# Side chains at the interface between a minibinder and a PadR-family regulator

The starting design was a 70-residue helical minibinder directed against a transcription regulator PadR N-terminal domain-containing protein from Actinomycetes.

Target sequence: MASTQATSFPAEWLRGLTPLAVISVLASAPMHGYAIGQALEEASIGKVKGGTLYPILAKLEAQNIVNSEWEHADSGPGRKIFTLTEHGKQHATAMKQQWASFANSINQITNNIEG

Starting binder: SYLKRRIAELVAEFEQAELKDWPRLYNQIMTAAYKLVKQKYGDALTLDQAVDEAFKIYVAYREEYAANNQ

The binder's first two helices lay against the target helices bearing Tyr34 and Tyr54, and against the loop around Lys49. Its third helix stretched from the target's Pro55 to the strands carrying Trp70 and Lys80. All structures here were generated by computer, and every effect on binding was predicted from those modelled interfaces, not measured.

Each mutant was compared with the template, meaning the best design up to that point.

## 1. Phe14 to Gln

Changing Phe14 to Gln in the binder's first helix sharply decreased predicted affinity. The phenyl ring had rested against the target's Gly50 and Tyr54, whereas the mutant could not be placed reliably on the target. A flexible, polar amide was probably a poor substitute for a ring covering this patch.

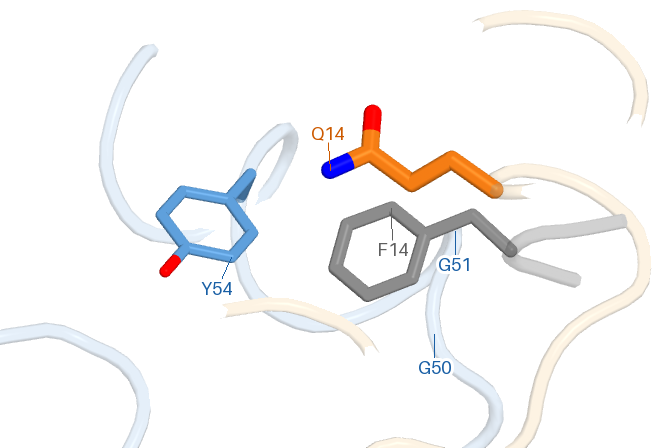
Phe14 to Gln, with the old side chain in gray, the new one in orange, and target residues Gly50, Gly51 and Tyr54 in blue. Dashes in these pictures mark polar contacts in a single prediction; only those that persist from model to model count as bonds in the text.

## 2. Val51 to Leu

The edit Val51 to Leu, in the binder's third helix, greatly increased predicted affinity and was carried forward. Both side chains met the target's Trp70 and Pro77, but leucine is longer by one carbon and may have filled the space beside these rings more snugly. The binder's Asp48 also came into contact with Trp70.

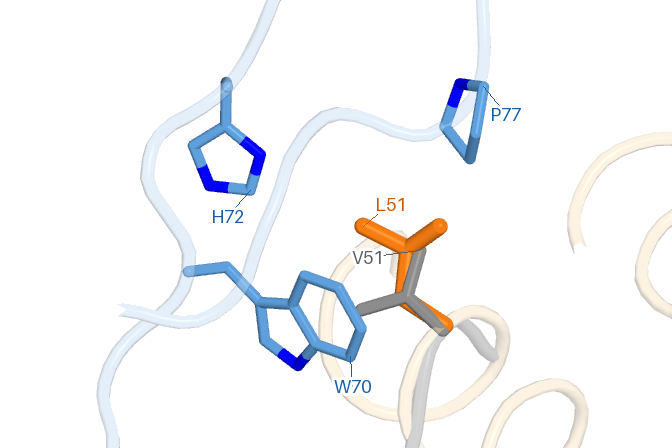
Val51 to Leu beside the target's Trp70, His72 and Pro77.

## 3. Phe55 to Gln

With Phe55 to Gln, one turn farther along that helix, the mutant underperformed the template in silico by a wide margin. Phenylalanine had spanned the target's Tyr54, Trp70 and Lys80, while glutamine only grazed Trp70. The binder's Glu18 also lost its salt bridge to target Lys47, and its Val59 parted from target Pro55. The ring appeared to serve as a hydrophobic bridge between the target's helix and strands.

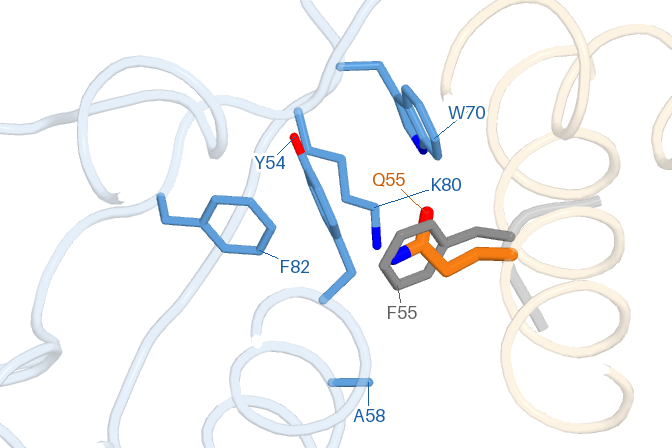
Phe55 to Gln among target residues Tyr54, Ala58, Trp70, Lys80 and Phe82.

## 4. Val59 to Phe

Predicted affinity decreased steeply with Val59 to Phe in the third helix. Valine had sat against the target's Pro55 and Ala58; phenylalanine kept Ala58 but exchanged Pro55 for Tyr54. The binder's Glu15 gained contact with target Gly51, while its Arg62 lost a hydrogen bond to target Thr52. The ring may have been too bulky to sit so close to the target helix without disturbing its neighbours.

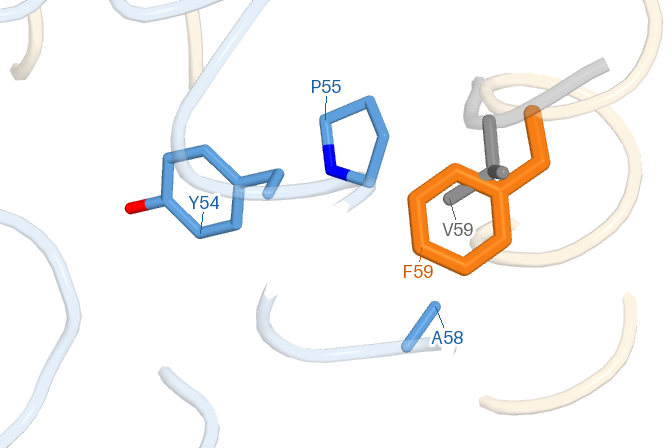
Val59 to Phe next to the target's Tyr54, Pro55 and Ala58.

## 5. Trp22 to Ser

In the binder's second helix, Trp22 to Ser caused a large decrease in predicted affinity. The indole had lain across the target's Tyr34, Gly37, Val48, Lys49, Gly50 and Leu53, and serine found no lasting partner. Glycines leave room for a broad ring to approach the backbone, and serine was presumably too small to fill that space.

The binder's Phe14 also came away from target Gly50 and Tyr54, and its Leu19 from target Glu41. New contacts by the binder's Arg62 and Glu63 did not compensate.

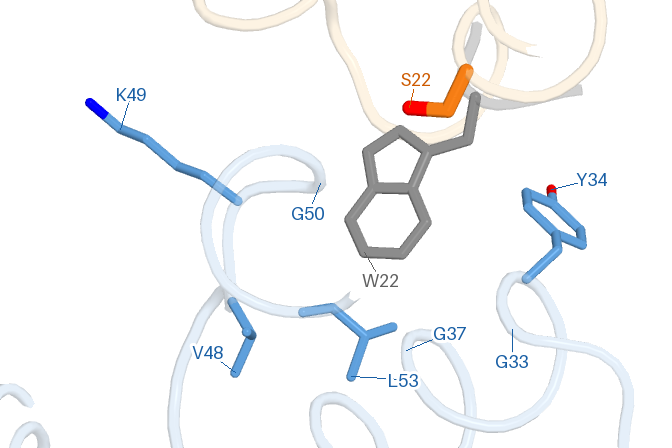
Trp22 to Ser with target residues including Tyr34, Gly37, Val48, Lys49, Gly50 and Leu53.

## 6. Asn27 to Leu

The mutant carrying Asn27 to Leu, also in the second helix, underperformed in silico. Asparagine had only brushed Pro77 in a target loop, and leucine made fuller contact with it. The contacts therefore did not explain the decrease.

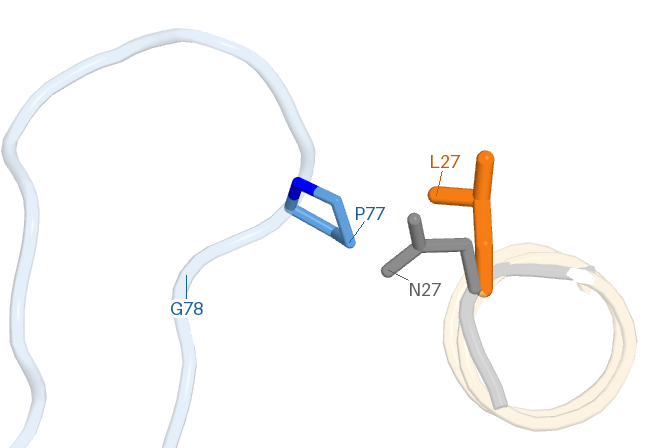
Asn27 to Leu near the target's Pro77 and Gly78.

## 7. Glu18 to Thr and Leu19 to Ala

Together, Glu18 to Thr in a binder loop and Leu19 to Ala at the start of the second helix greatly decreased predicted affinity. Neutral threonine gave up the salt bridge to target Lys47. Leucine had covered the target's Tyr34, Gly37, Gln38 and Glu41, whereas alanine scarcely reached Gln38.

The binder shifted on the target: its Phe14 left Gly50 and Tyr54, its Trp22 traded Gly37 for Gln38, and its Tyr26 reached Tyr34 and the Gly78 backbone. Lost charge pairing, lost nonpolar bulk or both could have been responsible.

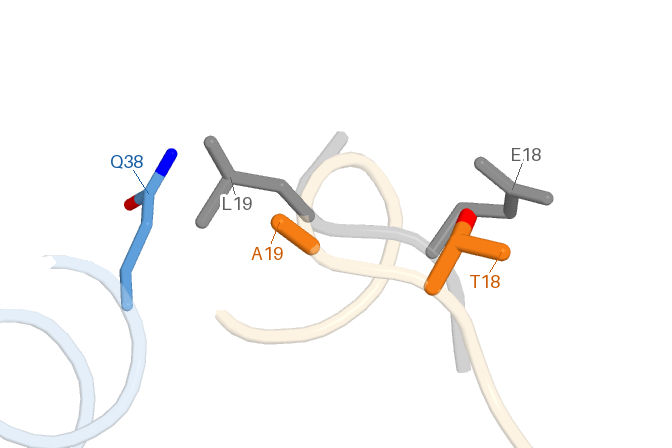
Leu19 to Ala and Glu18 to Thr with the target's Gln38, the old binder superimposed on the new pose.

## 8. Asp52 to Phe

Changing Asp52 to Phe in the third helix made the mutant underperform heavily in silico. Aspartate had formed a hydrogen bond with the target's Trp70 and a salt bridge with its Lys80. Phenylalanine can form neither, a likely reason for the result, although the mutant's placement was too uncertain to reveal its own contacts.

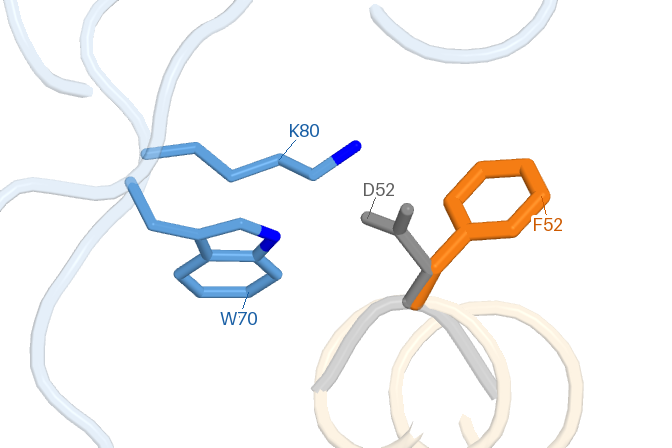
Asp52 to Phe beside the target's Trp70 and Lys80, with the mutant overlaid on the template's pose.

## 9. Glu15 to Asp

Predicted affinity increased with Glu15 to Asp in the first helix, and this mutant became the template. Glutamate had merely skimmed the target's Lys49, Gly51 and Thr52, while aspartate formed a salt bridge with Lys49. Since the charge was unchanged, the shorter side chain probably positioned it better. The gain came even though the binder's Trp22 lost contact with target Val48 and its Arg62 lost the hydrogen bond to Thr52.

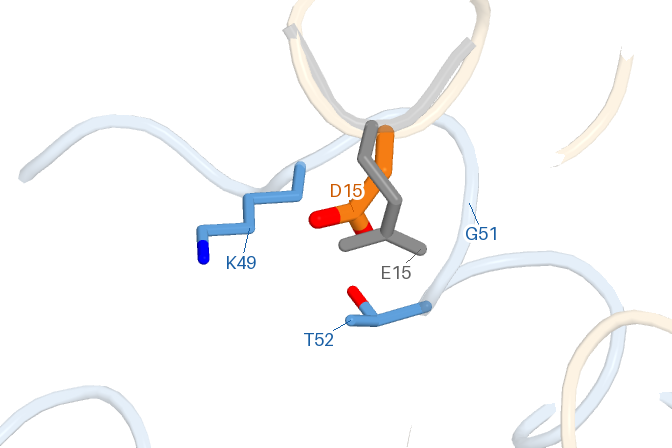
Glu15 to Asp with the target's Lys49, Gly51 and Thr52.

## 10. Tyr58 to Met

With Tyr58 to Met in the third helix, the mutant outperformed the template in silico and replaced it. Both residues leaned on the target's Tyr54. Elsewhere, the binder's Tyr26 gained a hydrogen bond to the backbone of target Gly78, and its Arg62 recovered the bond to target Thr52. Slimmer, more flexible methionine may have preserved the nonpolar contact while letting the surrounding residues settle.

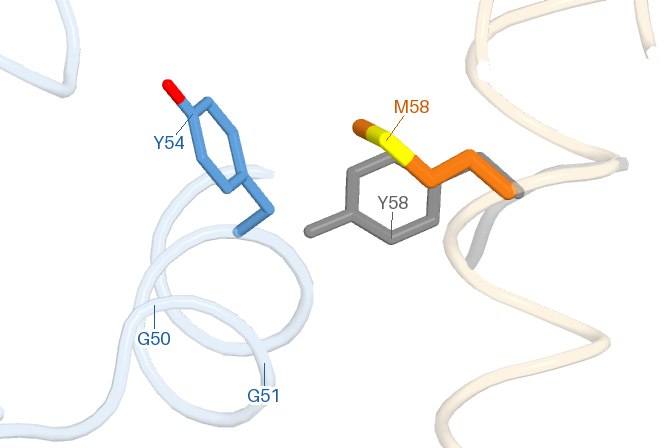
Tyr58 to Met alongside the target's Gly50, Gly51 and Tyr54.

## 11. Phe55 to Thr

A large decrease in predicted affinity followed Phe55 to Thr in the third helix. The ring had nestled among the target's Tyr54, Trp70, Lys80 and Phe82, but threonine retained only a glancing contact with Trp70. The binder's Tyr26 lost its bond to target Gly78, and its Val59 lost target Ala58. As with glutamine, a smaller polar residue seemed unable to fill this largely aromatic site.

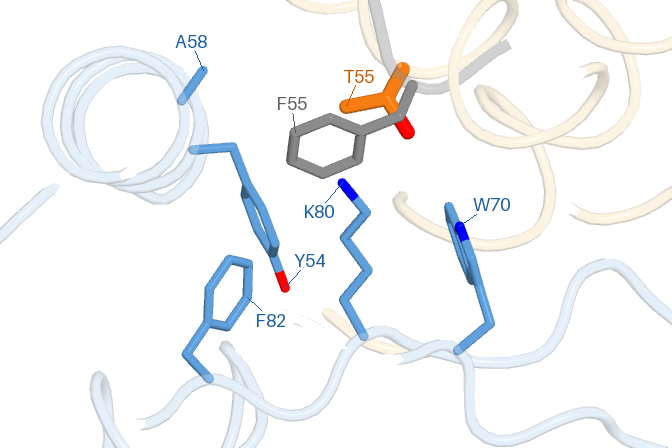
Phe55 to Thr among the target's Tyr54, Ala58, Trp70, Lys80 and Phe82.

## 12. Asp52 to Leu

The third-helix edit Asp52 to Leu sharply decreased predicted affinity. The hydrogen bond to target Trp70 and the salt bridge to target Lys80 gave way to faint contacts with those residues. Leucine branches much as aspartate does, which suggested that a similar shape was not enough without the carboxylate.

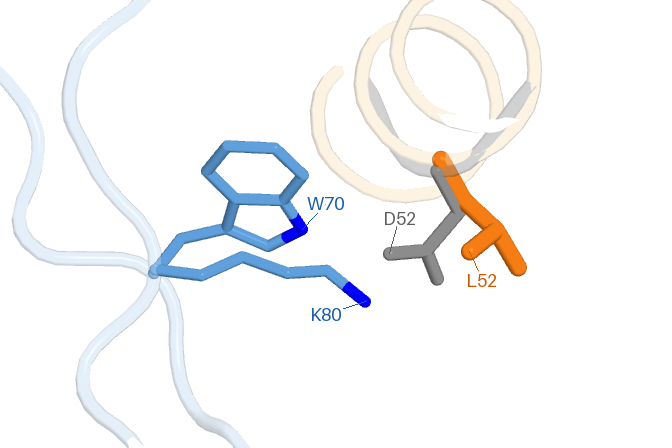
Asp52 to Leu facing the target's Trp70 and Lys80.

## 13. Leu19 to Asn

At the start of the second helix, Leu19 to Asn decreased predicted affinity. Asparagine stayed against the target's Tyr34 and Gln38 but lost Gly37 and Glu41, probably covering this helix face less well than nonpolar leucine. The binder's Glu18 also came near target Glu41, a potentially repulsive pairing. Added contacts from the binder's Val59 and Glu63 did not make up the difference.

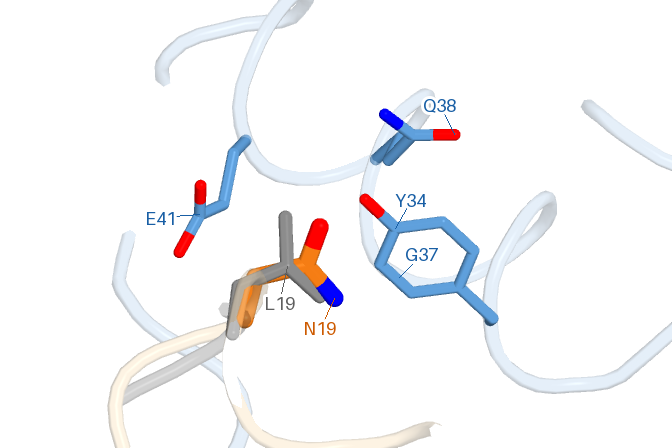
Leu19 to Asn with target residues Tyr34, Gly37, Gln38 and Glu41.

## 14. Val59 to Ala

Trimming Val59 to Ala in the third helix gave a mutant that underperformed in silico. Valine's contacts with the target's Pro55 and Ala58 became marginal. The binder's Phe55 gained contact with Ala58, while its Asp15 exchanged the salt bridge to target Lys49 for contact with target Gly51. Taken with the phenylalanine result, this suggested that position 59 suited a side chain of intermediate size.

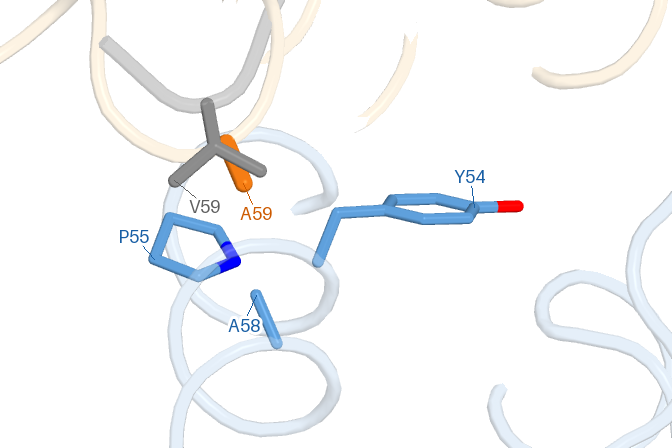
Val59 to Ala near the target's Tyr54, Pro55 and Ala58.

## 15. Leu47 to His and Met58 to Tyr

Predicted affinity decreased when Leu47 to His was combined with Met58 to Tyr, both in the third helix. Leucine had rested on the target's His72, which the new histidine hardly reached, while tyrosine kept methionine's contact with target Tyr54. Because methionine had earlier outperformed tyrosine in silico as a single edit, the reversal probably contributed. The separate effect of the histidine remained unknown.

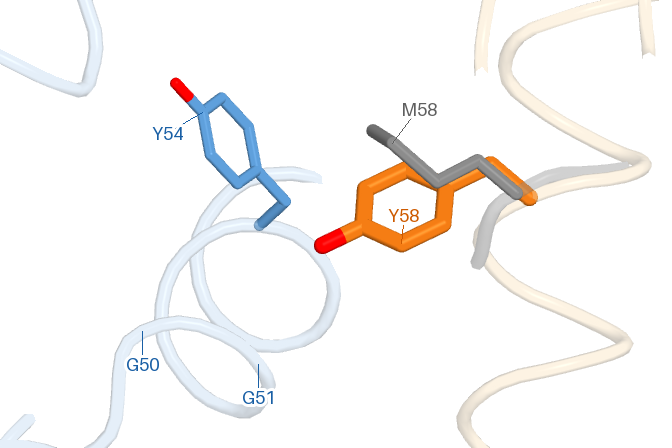
Met58 to Tyr beside the target's Gly50, Gly51 and Tyr54.

## 16. Asp52 to Met

The mutant with Asp52 to Met in the third helix underperformed the template in silico. Methionine lightly touched the target's Trp70, replacing neither the hydrogen bond to it nor the salt bridge to target Lys80. The penalty was milder than with phenylalanine or leucine, perhaps because an unbranched chain adapts more easily, but each result pointed to a preference for the carboxylate.

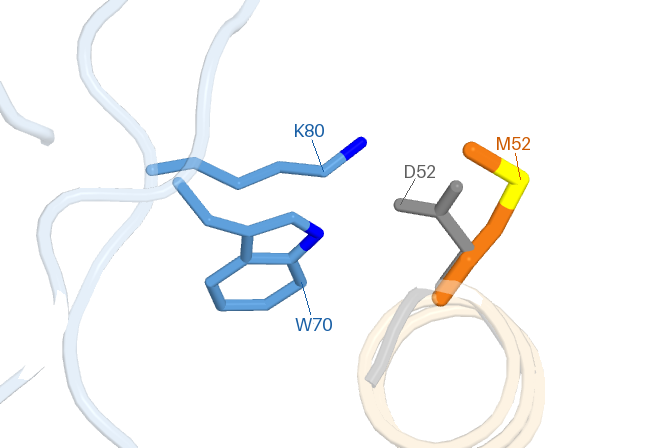
Asp52 to Met next to target residues Trp70 and Lys80.

## 17. Asp15 to Tyr and Leu51 to Trp

Pairing Asp15 to Tyr in the first helix with Leu51 to Trp in the third greatly decreased predicted affinity. Tyrosine lay against the target's Gly51, and the salt bridge to its Lys49 disappeared. Tryptophan kept leucine's contacts with target Trp70 and Pro77 and added Gly76. The binder's Asp52 also pressed against Trp70, and its Glu18 approached the like-charged target Glu41. Poorer charge pairing or crowding by the indole could explain the result, but the edits could not be judged separately.

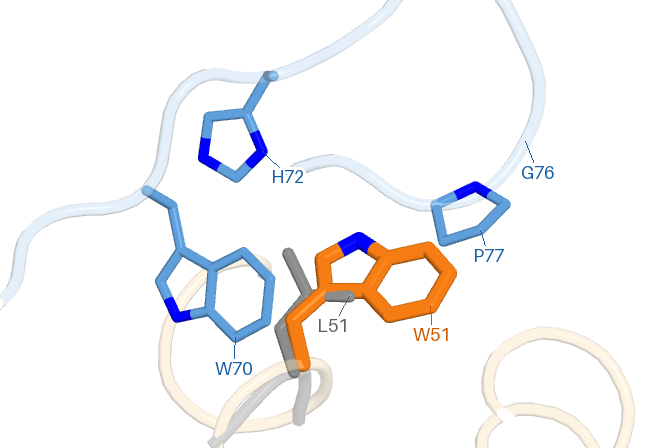
Leu51 to Trp with the target's Trp70, His72, Gly76 and Pro77.

## 18. Tyr26 to Arg and Arg62 to Met

The combination of Tyr26 to Arg in the second helix and Arg62 to Met in the third increased predicted affinity, and both edits were kept. Arginine, with a long stem and a hydrogen-bonding tip, preserved tyrosine's contact with target Tyr54 and its bond to the target's Gly78 backbone.

Methionine gave up hydrogen bonds to the target's Gly51 backbone and Thr52, but stayed against Gly51 and Pro55 and added Tyr54. The binder's Val59 also reached Tyr54, and its Glu63 met Pro55. Better nonpolar coverage of this target helix may have outweighed the lost bonds, though neither edit could be credited alone.

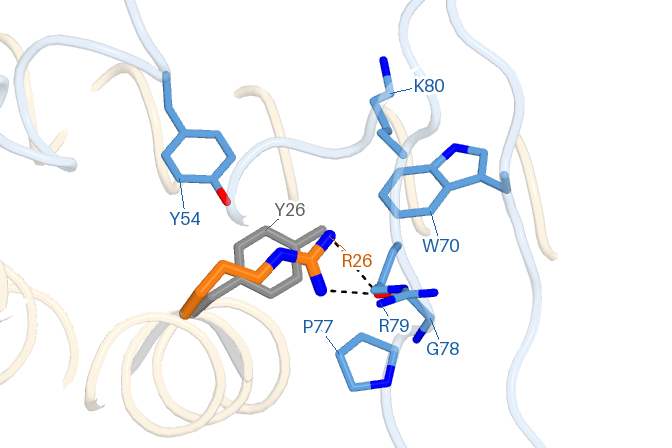
Tyr26 to Arg with target residues including Tyr54, Trp70, Gly78 and Arg79.

## The resulting design

The best design overall carried Glu15 to Asp, Tyr26 to Arg, Val51 to Leu, Tyr58 to Met and Arg62 to Met. It far outperformed the starting design in silico, and its interface was predicted with confidence.

Final binder: SYLKRRIAELVAEFDQAELKDWPRLRNQIMTAAYKLVKQKYGDALTLDQALDEAFKIMVAYMEEYAANNQ

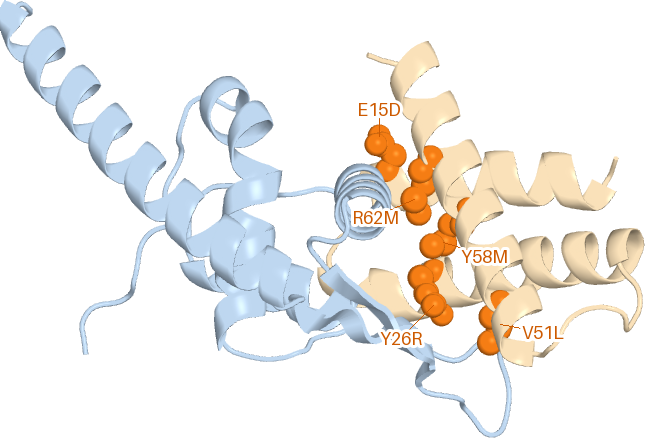
The whole final complex, with the target in pale blue, the binder in pale orange, and side chains that differ from the start as orange spheres.

## What this target wants from a binder

The predictions favored an interface carried by aromatic binder residues: Phe14 against the target's Gly50 and Tyr54, Trp22 over its Gly37 and Gly50, and Phe55 between its Tyr54 and Trp70. Around these, they favored aliphatic side chains of fitting size, namely the binder's Leu19, Leu51, Met58 and Val59, with leucine at 51 giving the only large single gain. The binder's Arg26 and Met62 were supported only as a pair.

Acidic residues were favored opposite the target's lysines. The binder's Asp52 paired with Lys80 while hydrogen bonding to target Trp70, and its Asp15 paired with Lys49. Its Glu18 paired with Lys47, although that residue was never edited alone.

The edits to avoid, according to the predictions, were smaller polar residues at binder positions 14, 22 and 55, nonpolar residues at 52, asparagine at 19, leucine at 27, and either a bulky ring or a lone methyl group at 59.